# A minibinder against a Bacillus site-specific integrase

The target was a site-specific integrase from Bacillus, or possibly one domain of it: MKPKKFYDSEAAKECIKALYQIDIMWRLYFLGAMIGGLRRAEGLAFEWHLDVDWNAGGFYVNRSIPKTIDGKPLIKDPKSKKSKRFVKMPDWYMDELEKYYRMWKKEKLRLGDAWEGGEHQYIFHSGKGKPYYYTTPTTKWSKFTKKYELKKIRLHELRHTMVTLLIESGANYRALQERVGHASYRTTFDIYGHITKKLADVTAELFNNFDPKKRYGQ

The starting binder was: NKEEAIEEAEKAIDKLLKELAKTVKKFFKSEDDDEQDDLIKEITDLLNAINQVLDDLGDKLAQ

Here is the predicted structure of the unmutated complex.
Amino acid sequence: MKPKKFYDSEAAKECIKALYQIDIMWRLYFLGAMIGGLRRAEGLAFEWHLDVDWNAGGFYVNRSIPKTIDGKPLIKDPKSKKSKRFVKMPDWYMDELEKYYRMWKKEKLRLGDAWEGGEHQYIFHSGKGKPYYYTTPTTKWSKFTKKYELKKIRLHELRHTMVTLLIESGANYRALQERVGHASYRTTFDIYGHITKKLADVTAELFNNFDPKKRYGQ
Amino acid sequence: NKEEAIEEAEKAIDKLLKELAKTVKKFFKSEDDDEQDDLIKEITDLLNAINQVLDDLGDKLAQ
């Protein structure tokens, strides 16, 4: 069984810094994968008017583009209703998505008759409204990680990075500390220590599979 | 009583963290995308449950 690769919290921070150096469309695509756990094929299929819920703050995953055949996207519904899901995104992501949406509308208007998307509103399009060839995000990801000297992981493994980030940020200890204040300092410290220790144990077990010394010896 | 509330919360959090660790291990071993989606939901639900226990404790300690 091959060990899974992913970014830990420090590597994810470096990746995010580098993402703010690239084009906003690709930044939003890769952040969608890293923060939302979105699959390559799912991200390629998103359309503004069908899949974005501005009020709820996220994406509905309704379709995917797993292949490109003879230059045409193969568009698939999820295998089951169980695969159909809402992916909530942070407010800062949705703010940038809206900024990109305004840019997208201006570019469509500028292109006029050169627009090739028809009535489709593909969010992550290849320049004239058509979706990218299905493997393009994988190539873009590989070039991006190489250019910025980031640890090489597969695009699909951003889902594993997402889970790691969820675990590390998932317990809202700070909210508890704010509510109880100094009056319960000893108790707050004991609860914090307990939670931190258990989450650290879970996190450390994930990184044992990543430890070069264990994998390759000395 | 506040001491009782703390003990109850620690017990509940221990149980949830144990289940979280098991679910995370399953996720990292999984090769099936649909199974991964189910496990991500379970992980999220477990984290929300931990946060609910912390919120309930916060309410009791602020009284």

Every structure and binding outcome described here came from prediction, and none was measured.

## The facing ends of helices 1 and 2

Round 1 paired F27A with D34P. The binder's F27, late in helix 1, lay against target R159, H160 and V163, while its D34, early in helix 2, formed a salt bridge with target R39 and a hydrogen bond with S83. Together the substitutions were predicted to hurt binding badly, so the starting design remained the parent, the best design so far and the basis for the next round. The variant could not be placed reliably on the target. Losing either the ring or the carboxylate could have been responsible.

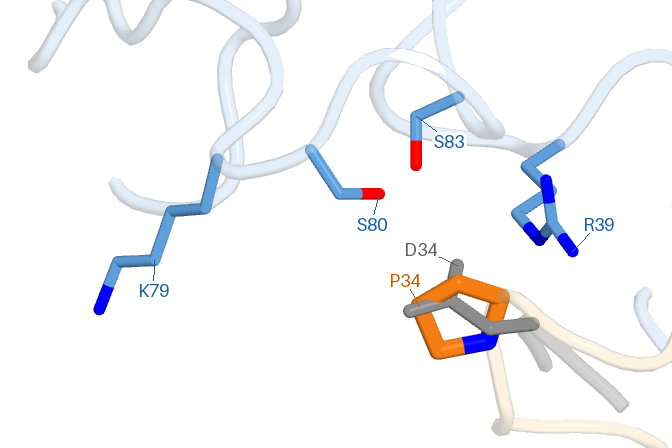
D34P near target R39, K79, S80 and S83, with the old side chain gray, the new one orange and target residues blue. In every panel, a dashed line is a polar contact in that particular model; the text follows the consensus of the predictions, so the two can differ.

Round 2 tried I40K in helix 2, where the isoleucine rested on target M162. With lysine introduced, the predicted complex was far weaker. No dependable pose emerged, but a likely cause was the arrival of a positive charge at a hydrophobic contact close to target R159.

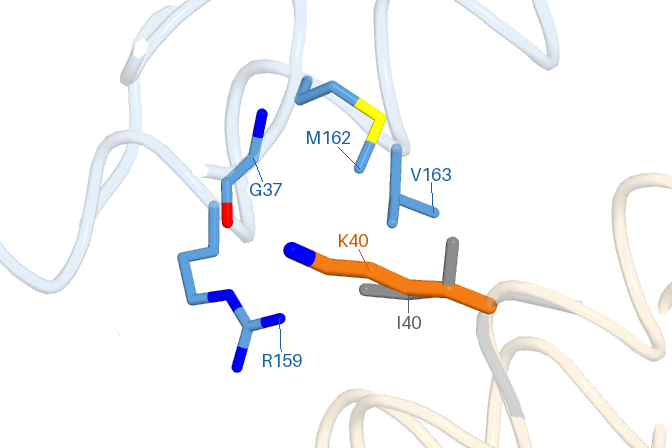
I40K, with the variant laid onto the parent's pose, among target G37, R159, M162 and V163.

Round 3 made a single change, F27I, replacing the ring that lay across target R159, H160 and V163. The computed outcome was a steep decline in binding, and the variant's position was uncertain. Hydrophobicity alone was apparently insufficient: a short, branched side chain probably could not cover the surface that a flat ring did.

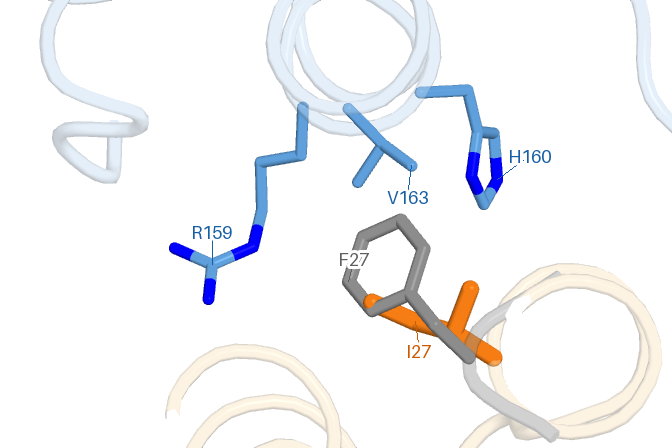
F27I beside target R159, H160 and V163.

## The C-terminal end of helix 2

Round 4 tested D59Y on an aspartate that formed a salt bridge with target R179. With tyrosine in place, the binder was expected to bind about as before, and the parent was kept. The ring only grazed R179. Binder L57 gained contact with target L176, while the salt bridge from binder E31 to target K4 and a backbone hydrogen bond between binder D55 and R179 disappeared. Either the charge pair at position 59 was worth little, or the new packing offset the losses.

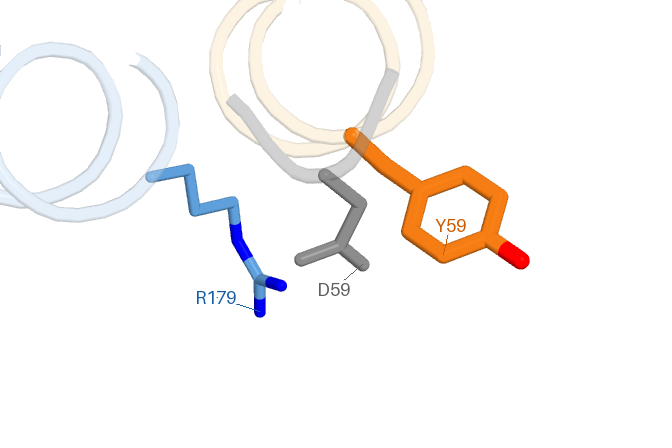
D59Y next to target R179.

## Along the target helix from R159 to I167

Round 5 combined D37N and I40V. Binder D37 formed salt bridges with target R39, R85 and R159, despite the like charge of target E42 nearby, and binder I40 touched target M162. As a variant of the parent, this was predicted to be a weaker binder, and it gave no trustworthy pose. Neutralizing the aspartate or shortening the isoleucine could each have contributed.

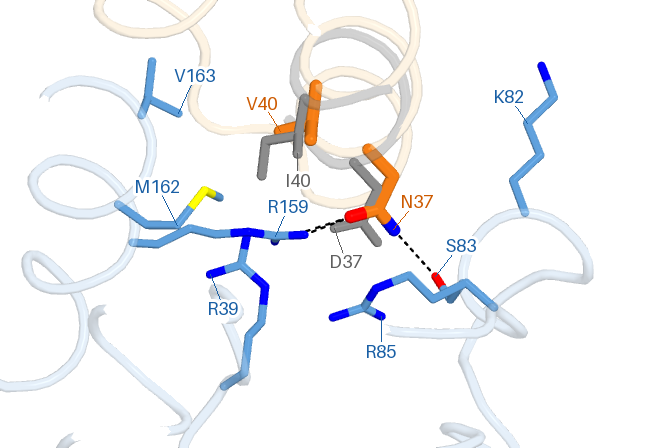
D37N and I40V with target R39, K82, S83, R85, R159, M162 and V163.

Round 6 brought F28S and L47Y. Binder F28 sat among target K4, F6, H160, V163 and L206, and binder L47 lay against target L166 and G170. The pair greatly hurt modelled binding and left the arrangement of the complex unresolved. Serine may have emptied a largely hydrophobic pocket, or tyrosine may have crowded the target backbone near G170.

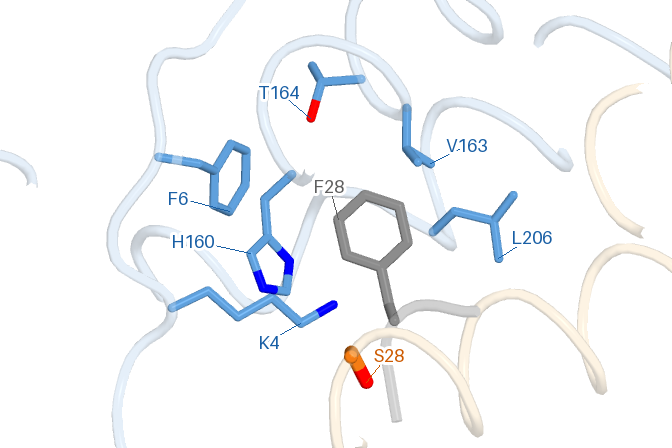
F28S among target K4, F6, H160, V163, T164 and L206.

Round 7 tried L20Y in helix 1, where the leucine had no consistent contact with the target. When tyrosine was introduced, the computed complex was weaker. With no reliable pose, the contacts offered no explanation, though the larger ring might have disturbed the packing between the binder's helices.

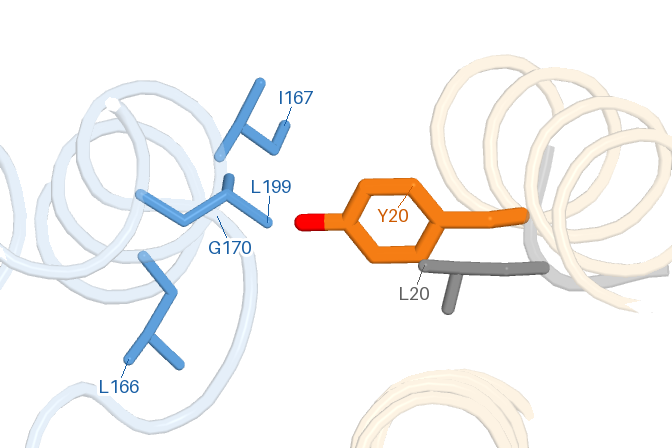
L20Y near target L166, I167, G170 and L199.

In round 8 the change was D37P, at the aspartate paired with target R39, R85 and R159. The predicted result was a large decline, with no convincing placement of the binder. Proline removed the charge and, lacking a backbone amide hydrogen, may also have distorted helix 2.

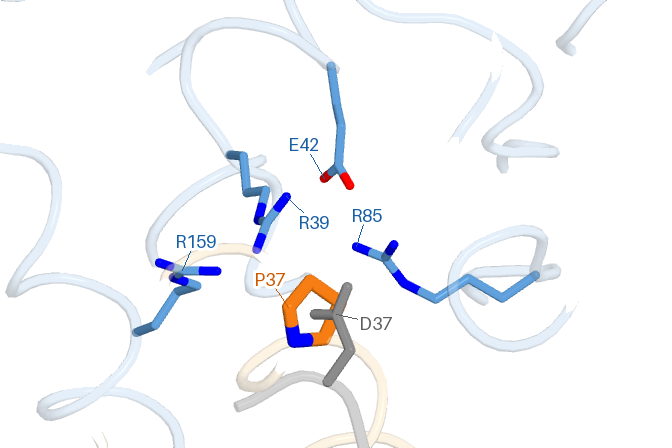
D37P among target R39, E42, R85 and R159.

## Near the binder's termini

Round 9 revisited the salt bridge to target R179 with D59E. Carrying glutamate, the binder was modelled to bind much as before, and the parent stood. E59 kept the salt bridge, although the backbone hydrogen bond between binder D55 and R179 was lost. Taken with D59Y, this suggested a tolerant position.

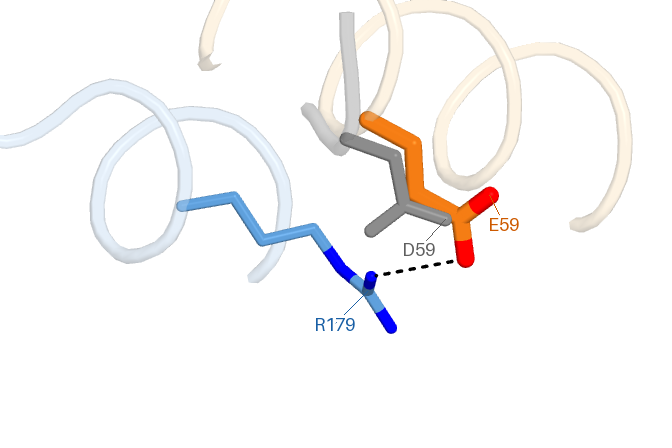
D59E next to target R179.

Round 10 tested E10L in helix 1, where the glutamate only brushed target I191 and H194. This variant was predicted to be a stronger binder and became the parent. L10 settled against both residues. Elsewhere, binder K25 gained contact with target F210, and binder L47 lost contact with target G170. Leucine probably covered this partly hydrophobic surface without the cost of stripping water from a carboxylate.

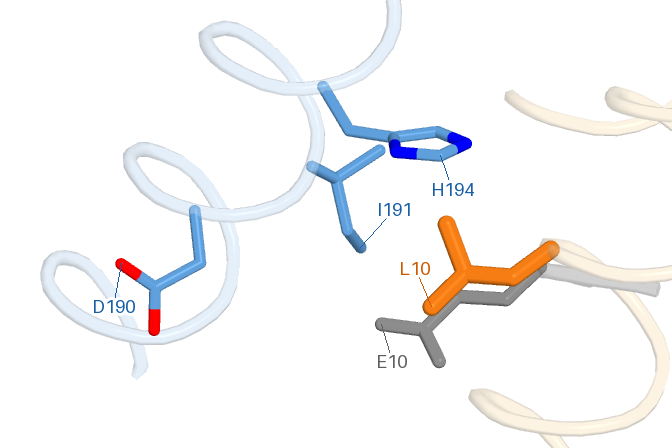
E10L beside target D190, I191 and H194.

Round 11 joined L54I and G58A in helix 2. Binder L54 rested on target I195, while G58 made only glancing contact with target L176, R179 and V180. The pair helped predicted binding, and both were carried forward. I54 kept I195 and added target Y173, A58 fitted against target A175 and L176, and binder L47 regained target G170. Alanine may have filled a gap and steadied the helix, and isoleucine may have fitted better, but neither was tested alone.

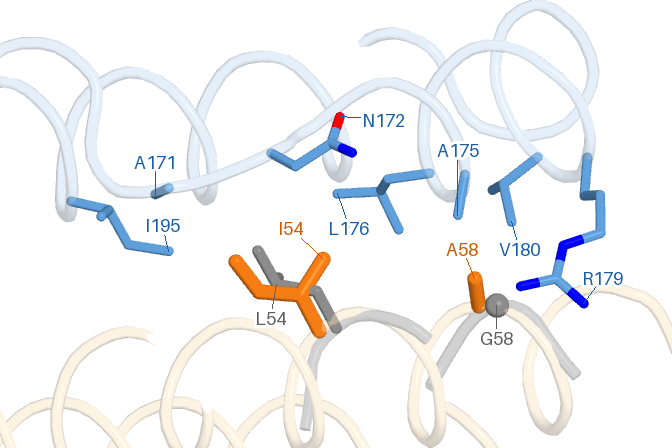
L54I and G58A with target A171, N172, A175, L176, R179, V180 and I195.

## The arginine cluster and the adjoining hydrophobic surface

Round 12 tried D37Q, again at the aspartate bridging target R39, R85 and R159. With glutamine introduced, the modelled complex was far weaker and had no well-defined pose. Glutamine suits a helix and can form hydrogen bonds, so the missing charge was the likeliest cause, consistent with the earlier asparagine and proline variants.

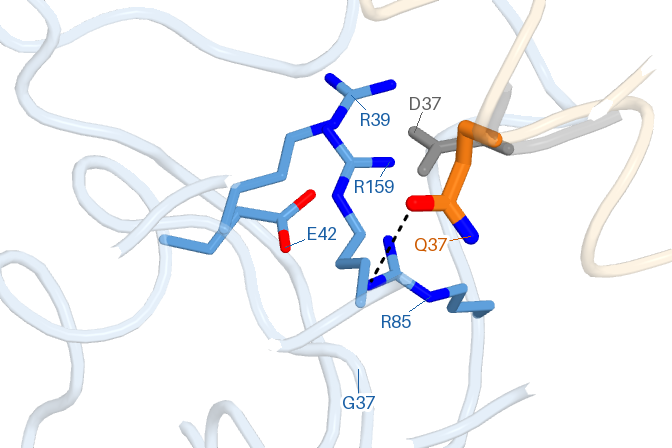
D37Q among target G37, R39, E42, R85 and R159.

Round 13 made the change V24A in helix 1, where valine touched target V163, I167 and L206. The computed outcome was an improvement, and this became the parent. A24 retained only L206, but binder L20 now reached target I167 and binder A21 reached target V202. The smaller residue may have let its neighbors settle closer, and alanine also favors a helix more than valine does.

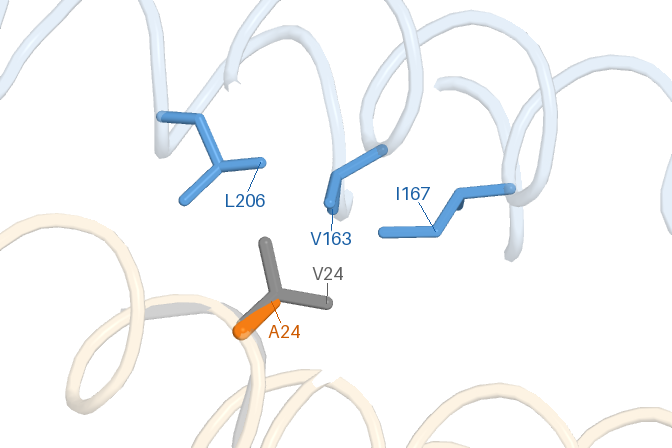
V24A beside target V163, I167 and L206.

Round 14 tested T44Q, midway along helix 2, where threonine skimmed target L166. With glutamine there, the binder was expected to bind about as well as before, and the substitution was not kept. Q44 likewise made only slight contact with L166, suggesting that neither side chain contributed much.

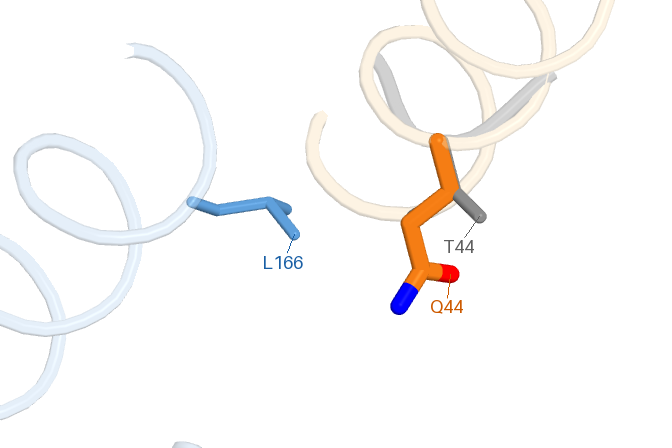
T44Q next to target L166.

Round 15 combined K25A and F28N. In the parent, binder K25 lay against target M1 and F210, and binder F28 against target F6, H160, V163, L206 and F210. The variant was predicted to be a far weaker binder. A25 made no lasting contact, and N28 kept only L206 while adding a backbone hydrogen bond to target K4. Binder L20, A21 and K29 lost their respective contacts with target I167, V202 and F210, although binder I40 gained target V163 and binder I43 gained I167. Loss of the ring was a plausible cause, as in round 6, but F28 was never changed alone.

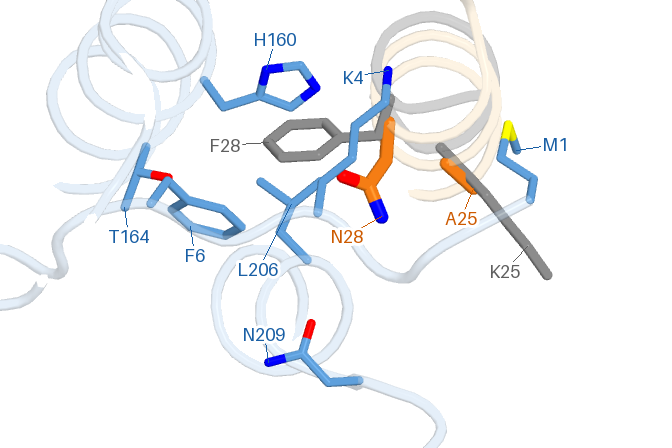
F28N and K25A with target M1, K4, F6, H160, T164, L206 and N209.

Round 16 brought I13M and D33N. Binder I13 touched target I195, and binder D33 lay against target R39, forming both a salt bridge and a backbone hydrogen bond. The pair severely hurt computed binding. M13 still touched I195, and N33 kept the packing and hydrogen bond but not the salt bridge. That lost charge pair may have mattered, though a poorer fit of the flexible methionine could not be excluded.

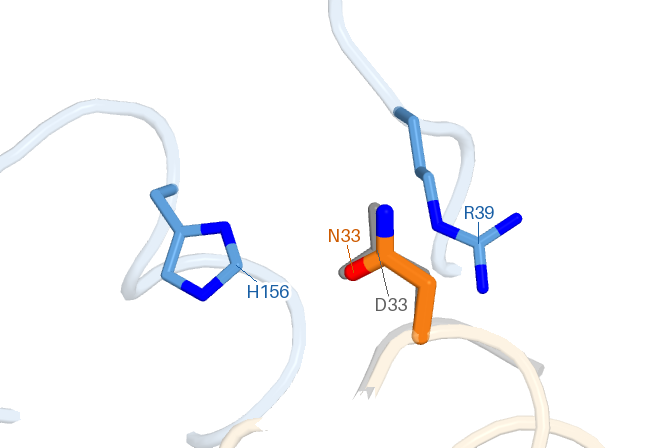
D33N beside target R39 and H156.

## Opposite target K198 and R179

Round 17 paired L17A with D55E. Binder L17 rested on target K198 and L199, and binder D55 formed a salt bridge with target R179. With both substitutions, the binder was predicted to bind more tightly, and both were kept. A17 only grazed target K198 and V202, and E55 only grazed target A175 and R179. The gains lay elsewhere: binder L10, D14 and I43 picked up packing against target I195, K198 and I167, respectively. Trimming position 17 may have let the helices seat better, but the effects of the two substitutions could not be separated.

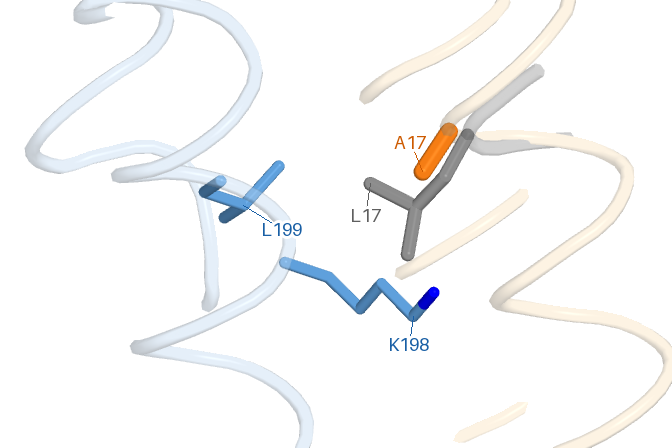
L17A beside target K198 and L199.

## The whole interface

The best design came from round 17 and carried E10L, L17A, V24A, L54I, D55E and G58A. It was predicted to bind far better than the starting design, with a confidently modelled interface.

Its sequence was: NKEEAIEEALKAIDKLAKELAKTAKKFFKSEDDDEQDDLIKEITDLLNAINQVIEDLADKLAQ

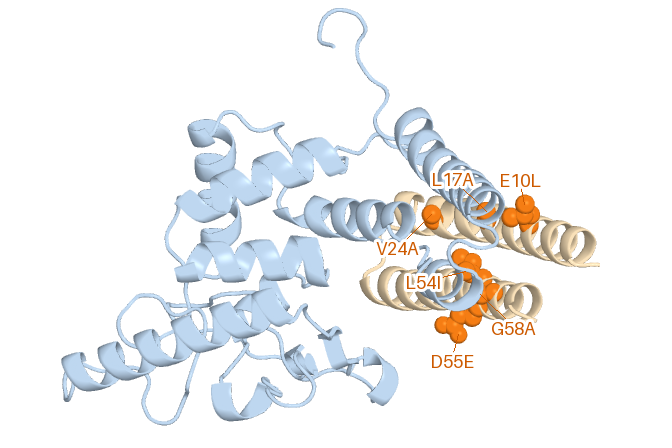
The final complex, with the target pale blue, the binder pale orange and side chains that differ from the start as orange spheres.

The predictions favored a binder that met the target's arginines with negative charge. The clearest case was binder D37, facing target R39, R85 and R159; the case for binder D33 rested on a paired substitution. They also favored phenylalanine at binder position 27, over target R159, H160 and V163, and probably at 28, in the pocket by target F6 and L206. Binder position 40 appeared to need a hydrophobic side chain against target M162.

Toward the binder's termini, the predictions favored leucine at 10 and the combination of isoleucine at 54 with alanine at 58, together covering target Y173, A175, L176, H194 and I195. Along helix 1, smaller could be better, with alanine favored at 24 and, alongside D55E, at 17. Binder positions 44 and 59 tolerated the substitutions tried.

The changes to avoid, on these predictions, were neutralizing the binder's acids at the arginine cluster, removing its phenylalanine rings, and placing lysine at 40 or tyrosine at 20. Proline early in helix 2 also fared badly, though each time it replaced an aspartate that formed a salt bridge with the target.